# Editing a nanobody against a SnoaL-like domain protein

The target was a SnoaL-like domain protein from Actinomycetes: MSPLRTPPAEHTATAAIGQLVTDWYRALDRHDPLPVLSALVTDDVVLHLPEGAVHGHSGLAQWYEAVTHRFFDEEHTLASLEVRLAAGPCAEVDLVVNWQTKVWQAPAARSTWLGFDAHQRWTVAHDGARWRIRTYTVTALAPMPGSPPL

The starting nanobody, numbered sequentially like the target: QVQLVESGGGLVQAGGSLRLSCAASGFNYDFGTDAWFRRAPGKEREFVAAIAGIEGRTYYTDSVKGRFTISRDHAKNTVSLQMNSLRPEDTAVYYCARDLLLLPAPFWGGMLYWGQGTRVTVSA

A model of the two together, with the target as the first chain:
Amino acid sequence: MSPLRTPPAEHTATAAIGQLVTDWYRALDRHDPLPVLSALVTDDVVLHLPEGAVHGHSGLAQWYEAVTHRFFDEEHTLASLEVRLAAGPCAEVDLVVNWQTKVWQAPAARSTWLGFDAHQRWTVAHDGARWRIRTYTVTALAPMPGSPPL
Amino acid sequence: QVQLVESGGGLVQAGGSLRLSCAASGFNYDFGTDAWFRRAPGKEREFVAAIAGIEGRTYYTDSVKGRFTISRDHAKNTVSLQMNSLRPEDTAVYYCARDLLLLPAPFWGGMLYWGQGTRVTVSA
């Protein structure tokens, strides 16, 4: 094919998917209200976590309650991002995100820091108005030096 | 609404066996961490056993290793504790607990969901 791919739509889609990734982790870091996260996923979303699979918006709600109950001072820093557009307004996303957080349980005098490099693969779909996460897969959690493993 | 219900407790002679069961309902989550804790009279609740994550990795407190076996039946959404070679010091109320997250083992005492407990009494 000659160099004539001029897809402003392709650059726009890649930028929008990058913003989706950013919005997701920003919402997680802030512990935003559940509707903020729900707006970023499809109705049939599946999260494939080391803990197991989480299905749909009701599963997302249960997962998010657990996350916000246990983790505090969360910080996600995107280390790499690759977007591969596909037909049927879909895309695959490979990313690595550094995730740092704290946990605490009484009667400990101090919280415990956890840190991981999370390797993830997402599929995302466009619903006519916006890109949303359809599948969210954590493929590896590599503990940073000094972090207890999960 | 989520619920954990223990069953299978009772009175048993030392050296005997019991199988505890924990039925979970209302979860839209395939796995997570399932654990058993126990509380003897006048003592704090202590960790007994856990089965964690999609791979089903198991953990046991030292005093029960080789005698107790935790297992999971995904189809029935149940977690079981097979207790063999029971001793009087195993007498306690046994609680099942679940968290939807993997956490380091020291943090399992703060699990999100707990059952009401089932009593196990081991007579000499």

All structures and effects on binding are computed estimates, presumably reasonable but never measured.

## CDR1 and the middle of CDR3

The first candidate carried F27M, at a CDR1 residue that only grazed target Q62. This edit was predicted to leave binding about the same, so the starting design remained the incumbent. Methionine grazed Q62 too, suggesting that the aromatic ring contributed little directly.

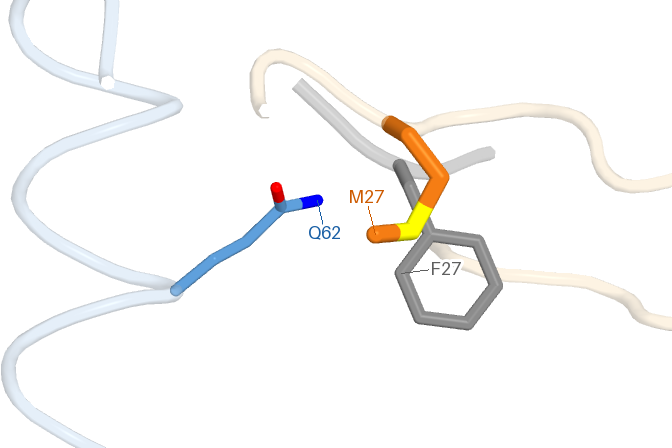
F27M beside target Q62, with the old side chain gray, the new one orange and the target's residues blue. These views use one predicted model apiece and draw its polar contacts as dashes; the text goes by what most predictions agree on, which may be fewer bonds.

The next candidate combined D30I and P104T. Binder D30 had hydrogen-bonded to target H55 and the A53 backbone, while binder P104 rested against target L114, P148 and L150. In brief, the prediction was far worse. No reliable pose emerged, so removing a polar partner and a rigid hydrophobic ring is only a possible explanation.

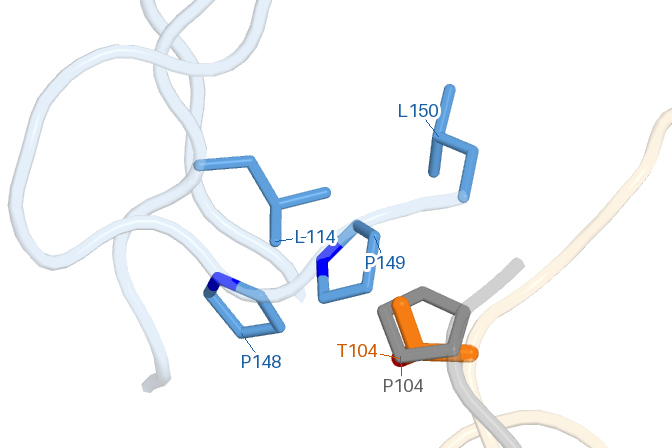
P104T, overlaid on the incumbent's pose, near target L114, P148, P149 and L150.

G32R and P106H replaced a glycine that paired backbones with target E51 and a proline that brushed target Q105. So edited, the binder was expected to bind less strongly. Its placement was uncertain, leaving no contacts to interpret, though glycine and proline often set a loop's shape.

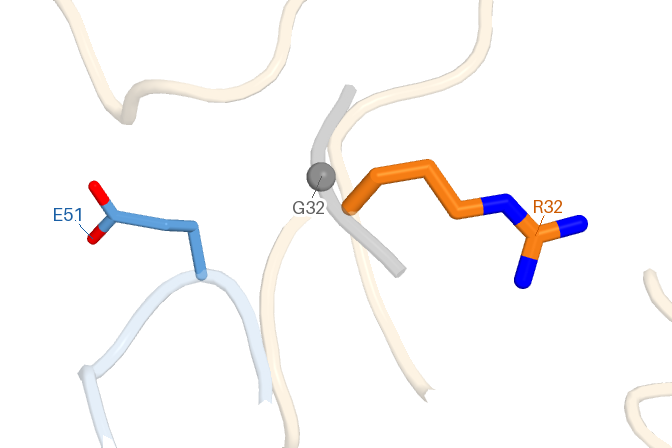
G32R beside target E51.

N28A came with L101P. Binder N28 had hydrogen-bonded to target S58 and Q62, and binder L101 lay against target A66, V67, R70 and F71. On evaluation, this candidate was a tighter predicted binder and became the incumbent. A28 lost the S58 hydrogen bond but paired backbones with target H55, while P101 kept the leucine's contacts except R70. Better backbone pairing or a stiffer CDR3 could account for the gain.

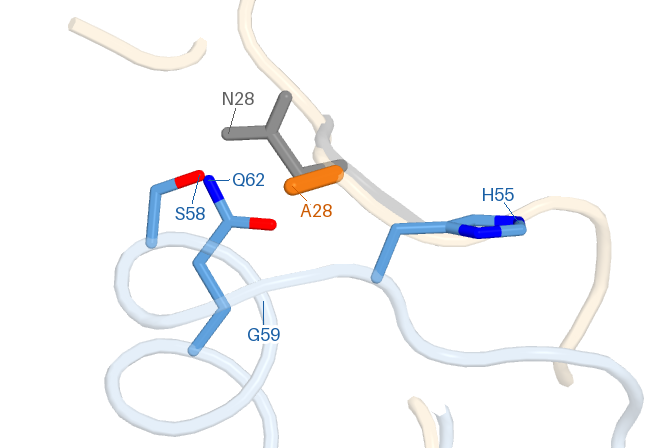
N28A among target H55, S58, G59 and Q62.

## Along the target's strand and helix

D30A and G110P altered the aspartate bonded to target A53 and H55 and a glycine whose backbone now bonded to target H69 and Q105. Modeling suggested that the binder lost affinity. P110 still engaged the target at H69, R70 and Q105, but A30 made no lasting contact, and the backbone bonds from binder A28 to target H55 and binder I54 to target P50 disappeared. The aspartate may have helped hold CDR1 along the strand.

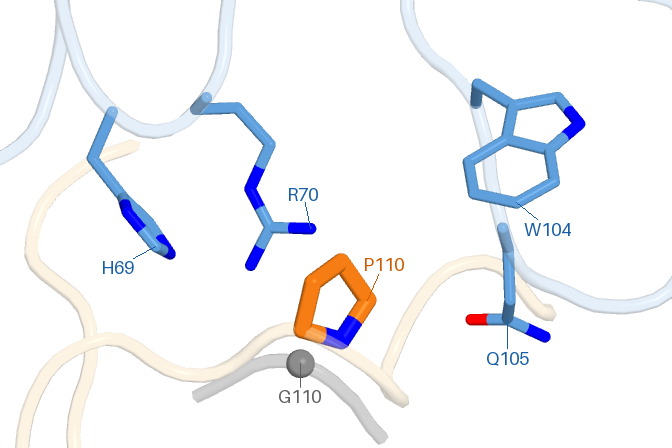
G110P near target H69, R70, W104 and Q105.

Consider F27N, P104I, F107Q and L112H together. Binder F27 had skimmed target Q62, and binder P104 touched target L114. Binder F107 met target R70, V103, W104, Q105 and T112, and binder L112 covered target E65, A66 and H69. The combination greatly worsened predicted binding and gave no dependable pose. Making several hydrophobic residues polar was plausibly costly, but no single edit could be blamed.

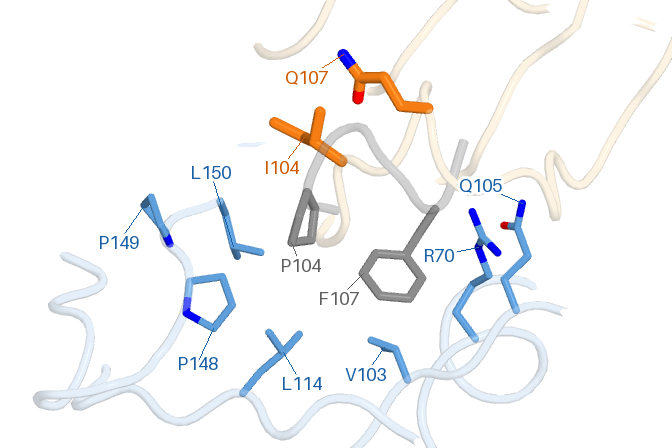
F107Q and P104I, overlaid on the incumbent's pose, near target R70, V103, Q105, L114 and L150.

F27K and L100I changed the phenylalanine at the edge of target Q62 and a leucine lying against target V54 and W63. The computed verdict, in short, was much worse. K27 still scarcely reached the target, while I100 touched the target helix at Q62, W63 and A66. Binder Y29, I54 and F107 lost contacts with target Q62, P50 and W104, respectively. Either the new charge or isoleucine's branching near the backbone may have disturbed the loops.

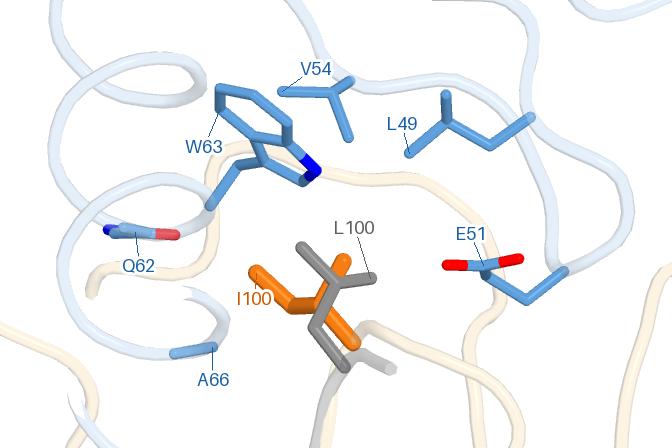
L100I among target V54, Q62, W63 and A66.

F27N returned alongside R57M, at a CDR2 residue that just reached target L150; binder F27 was equally marginal at target Q62. With these edits, the binder was predicted to bind less strongly. N27 stayed peripheral, M57 had no stable contact, and binder I54 lost its backbone bond to target P50. These small changes did not clearly explain the decline.

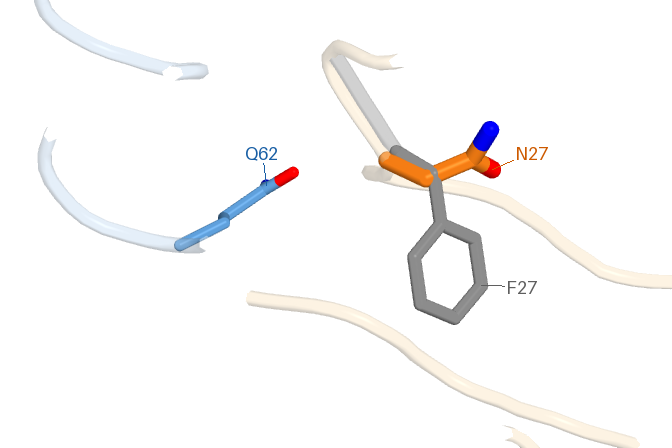
F27N beside target Q62.

## Around target Q62 and W63

L100P alone replaced the leucine against target V54 and W63. The resulting candidate was a far tighter predicted binder and became the incumbent. P100 packed against target W63 and A66, and neighboring P101 moved from target A66 and V67 to E51, G52 and V54. Consecutive prolines probably fixed CDR3 in a shape that fitted between helix and strand. The bond from binder I54 to target P50 vanished here too, so it appeared dispensable.

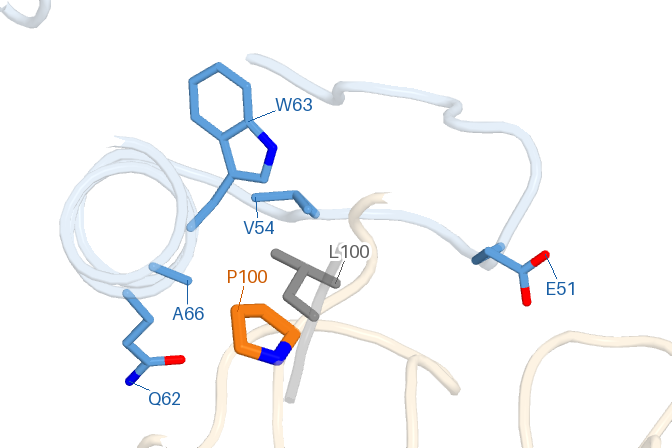
L100P among target E51, V54, Q62, W63 and A66.

Y29F, at a tyrosine touching target V54 and Q62, was paired with P100L, which removed the proline against target W63 and A66. Modeling indicated a large loss of affinity. F29 retained only V54. L100 kept the proline's partners, but binder L102, L103 and P104 lost target A66, W99 and E51, respectively, consistent with proline having organized the residues after it.

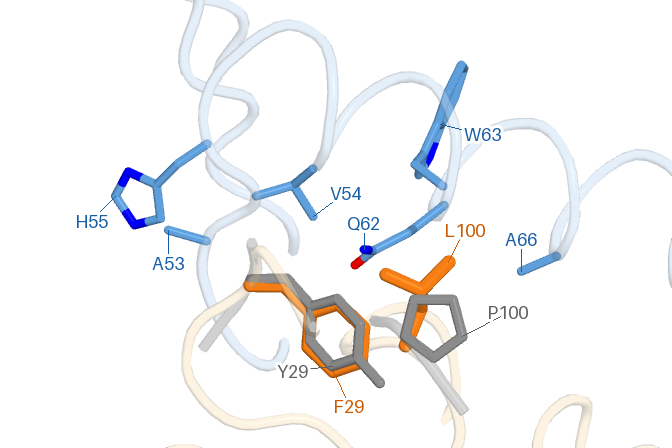
P100L and Y29F near target V54, Q62, W63 and A66.

## CDR1 and the far side of CDR3

Consider next A28D, Y29F, F107Y and G110L. Binder A28 had contacted target H55, S58 and Q62, and binder Y29 target V54 and Q62. By now binder F107 only brushed target Q105, and the binder's G110 backbone bonded to target R70. Together the edits improved predicted binding, and all were carried forward. On the target, D28 added a hydrogen bond to S58, F29 kept the tyrosine's partners, Y107 reached V103, and L110 leaned on R70 while bonding to H69. The added polar contact and broader packing may both have helped. Y29F's presence also pointed toward P100L as the previous candidate's liability.

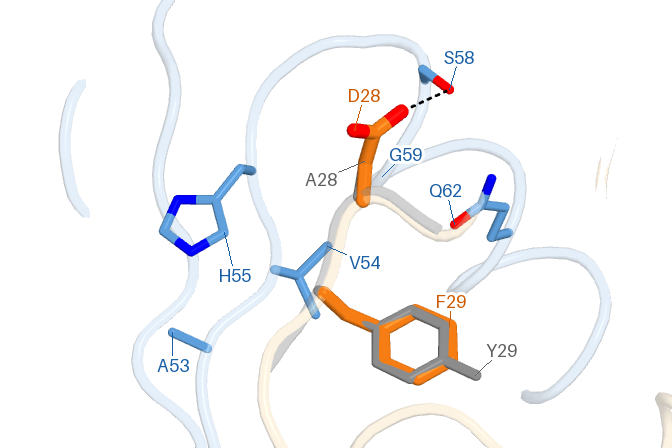
A28D and Y29F near target V54, H55, S58 and Q62.

G109Y and L112I changed a glycine whose backbone bonded to target Q105 and the leucine against target E65, A66 and H69. In a word, the prediction was better, and this candidate became the incumbent. Both new residues kept those contacts, while the backbone bond of binder L110 switched from target H69 to R70. The contacts hardly explained the gain; replacing glycine may have steadied the loop.

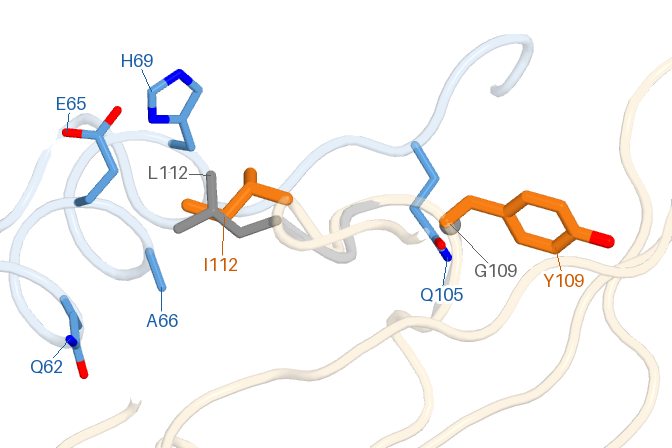
L112I and G109Y near target E65, A66, H69 and Q105.

L102N and Y113K replaced a leucine resting on target R70 and a tyrosine that packed against target Q62 and hydrogen-bonded to its backbone. Edited this way, the binder was expected to bind far less strongly. It adopted a different pose, with N102 grazing target Q105 and K113 lacking a consistent partner. One or both original side chains probably helped seat it on the helix.

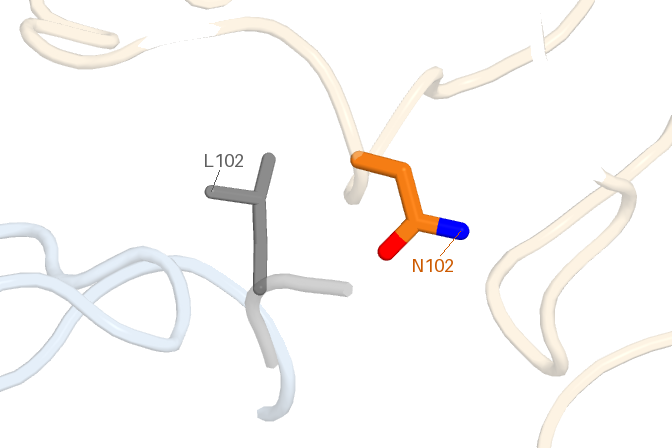
L102N, with the incumbent overlaid on the candidate's pose and no target residue near enough to draw.

P100L was evaluated again, now with Y107W. The proline had touched target W63 and A66, and the tyrosine target V103 and Q105. The result was a far looser predicted binder than the incumbent. W107 spread across target V103, T112 and L114, but binder P101 lost its backbone bond to target W63, and binder L103 again left target W99. That recurrence implicated the missing proline, without clearing the tryptophan.

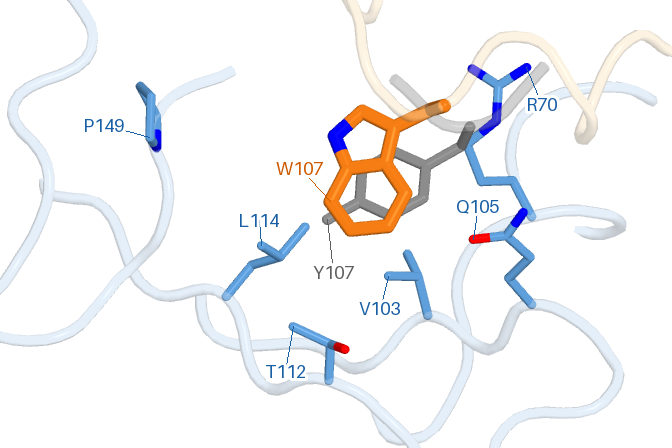
Y107W among target V103, Q105, T112 and L114.

F27D and Y113H altered two binder residues near target Q62, the phenylalanine barely in contact and the tyrosine packed and hydrogen-bonded. Modeling suggested that affinity fell sharply. D27 remained marginal, H113 merely skimmed target E65, and binder P101, Y109 and L110 lost backbone bonds to the target. Histidine may have been too short to replace tyrosine, although the new charge could also have contributed.

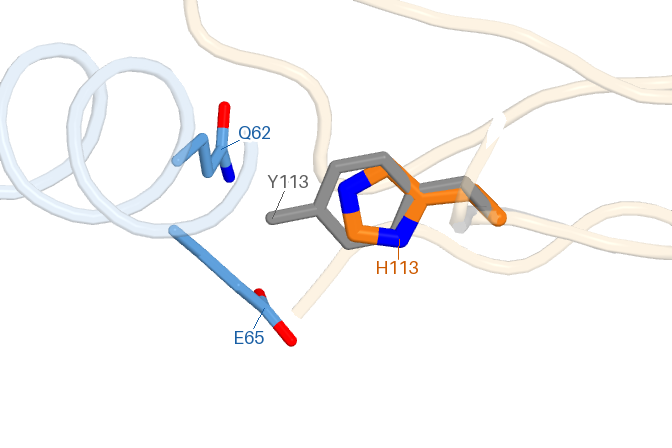
Y113H near target Q62 and E65.

## The whole interface

The best design was the incumbent established by G109Y and L112I. It differed from the start by N28D, Y29F, L100P, L101P, F107Y, G109Y, G110L and L112I, and was predicted to bind far better, with a confidently modeled interface.

Its sequence: QVQLVESGGGLVQAGGSLRLSCAASGFDFDFGTDAWFRRAPGKEREFVAAIAGIEGRTYYTDSVKGRFTISRDHAKNTVSLQMNSLRPEDTAVYYCARDPPLLPAPYWYLMIYWGQGTRVTVSA

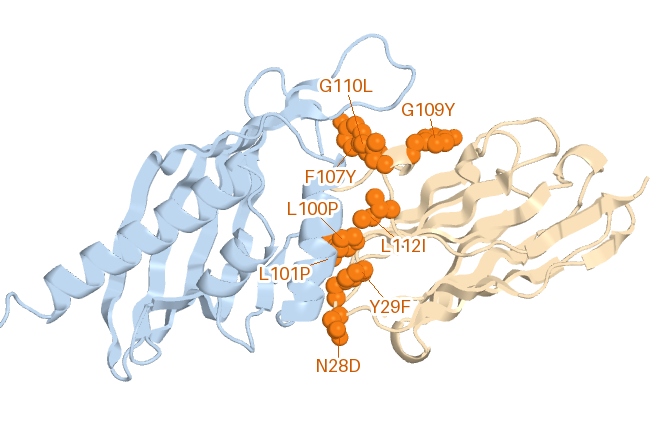
The final complex, with the target pale blue, the binder pale orange and side chains that differ from the start as orange spheres.

The predictions favored a rigid CDR3 between the target's helix at W63 and its strand at V54. Proline at binder position 100 had the clearest support, accompanied by P101. Hydrophobic binder residues L102, L103 and I112 covered target R70, the F71/W99/F116 patch and the helix around A66, respectively, while binder Y113 supplied a ring and a hydrogen bond at target Q62. In CDR1, the favored design offered backbone pairing along target E51 to H55, with binder D28 and D30 bonding to target S58 and H55. Binder D28, F29, P101, Y107, Y109, L110 and I112 gained support only in combinations.

The predictions disfavored leucine or isoleucine at binder position 100. Candidates that replaced binder D30, G32, P104, L102 or Y113, or made position 27 polar or charged, also fared worse, though each carried other edits, so those changes are best avoided until tested alone.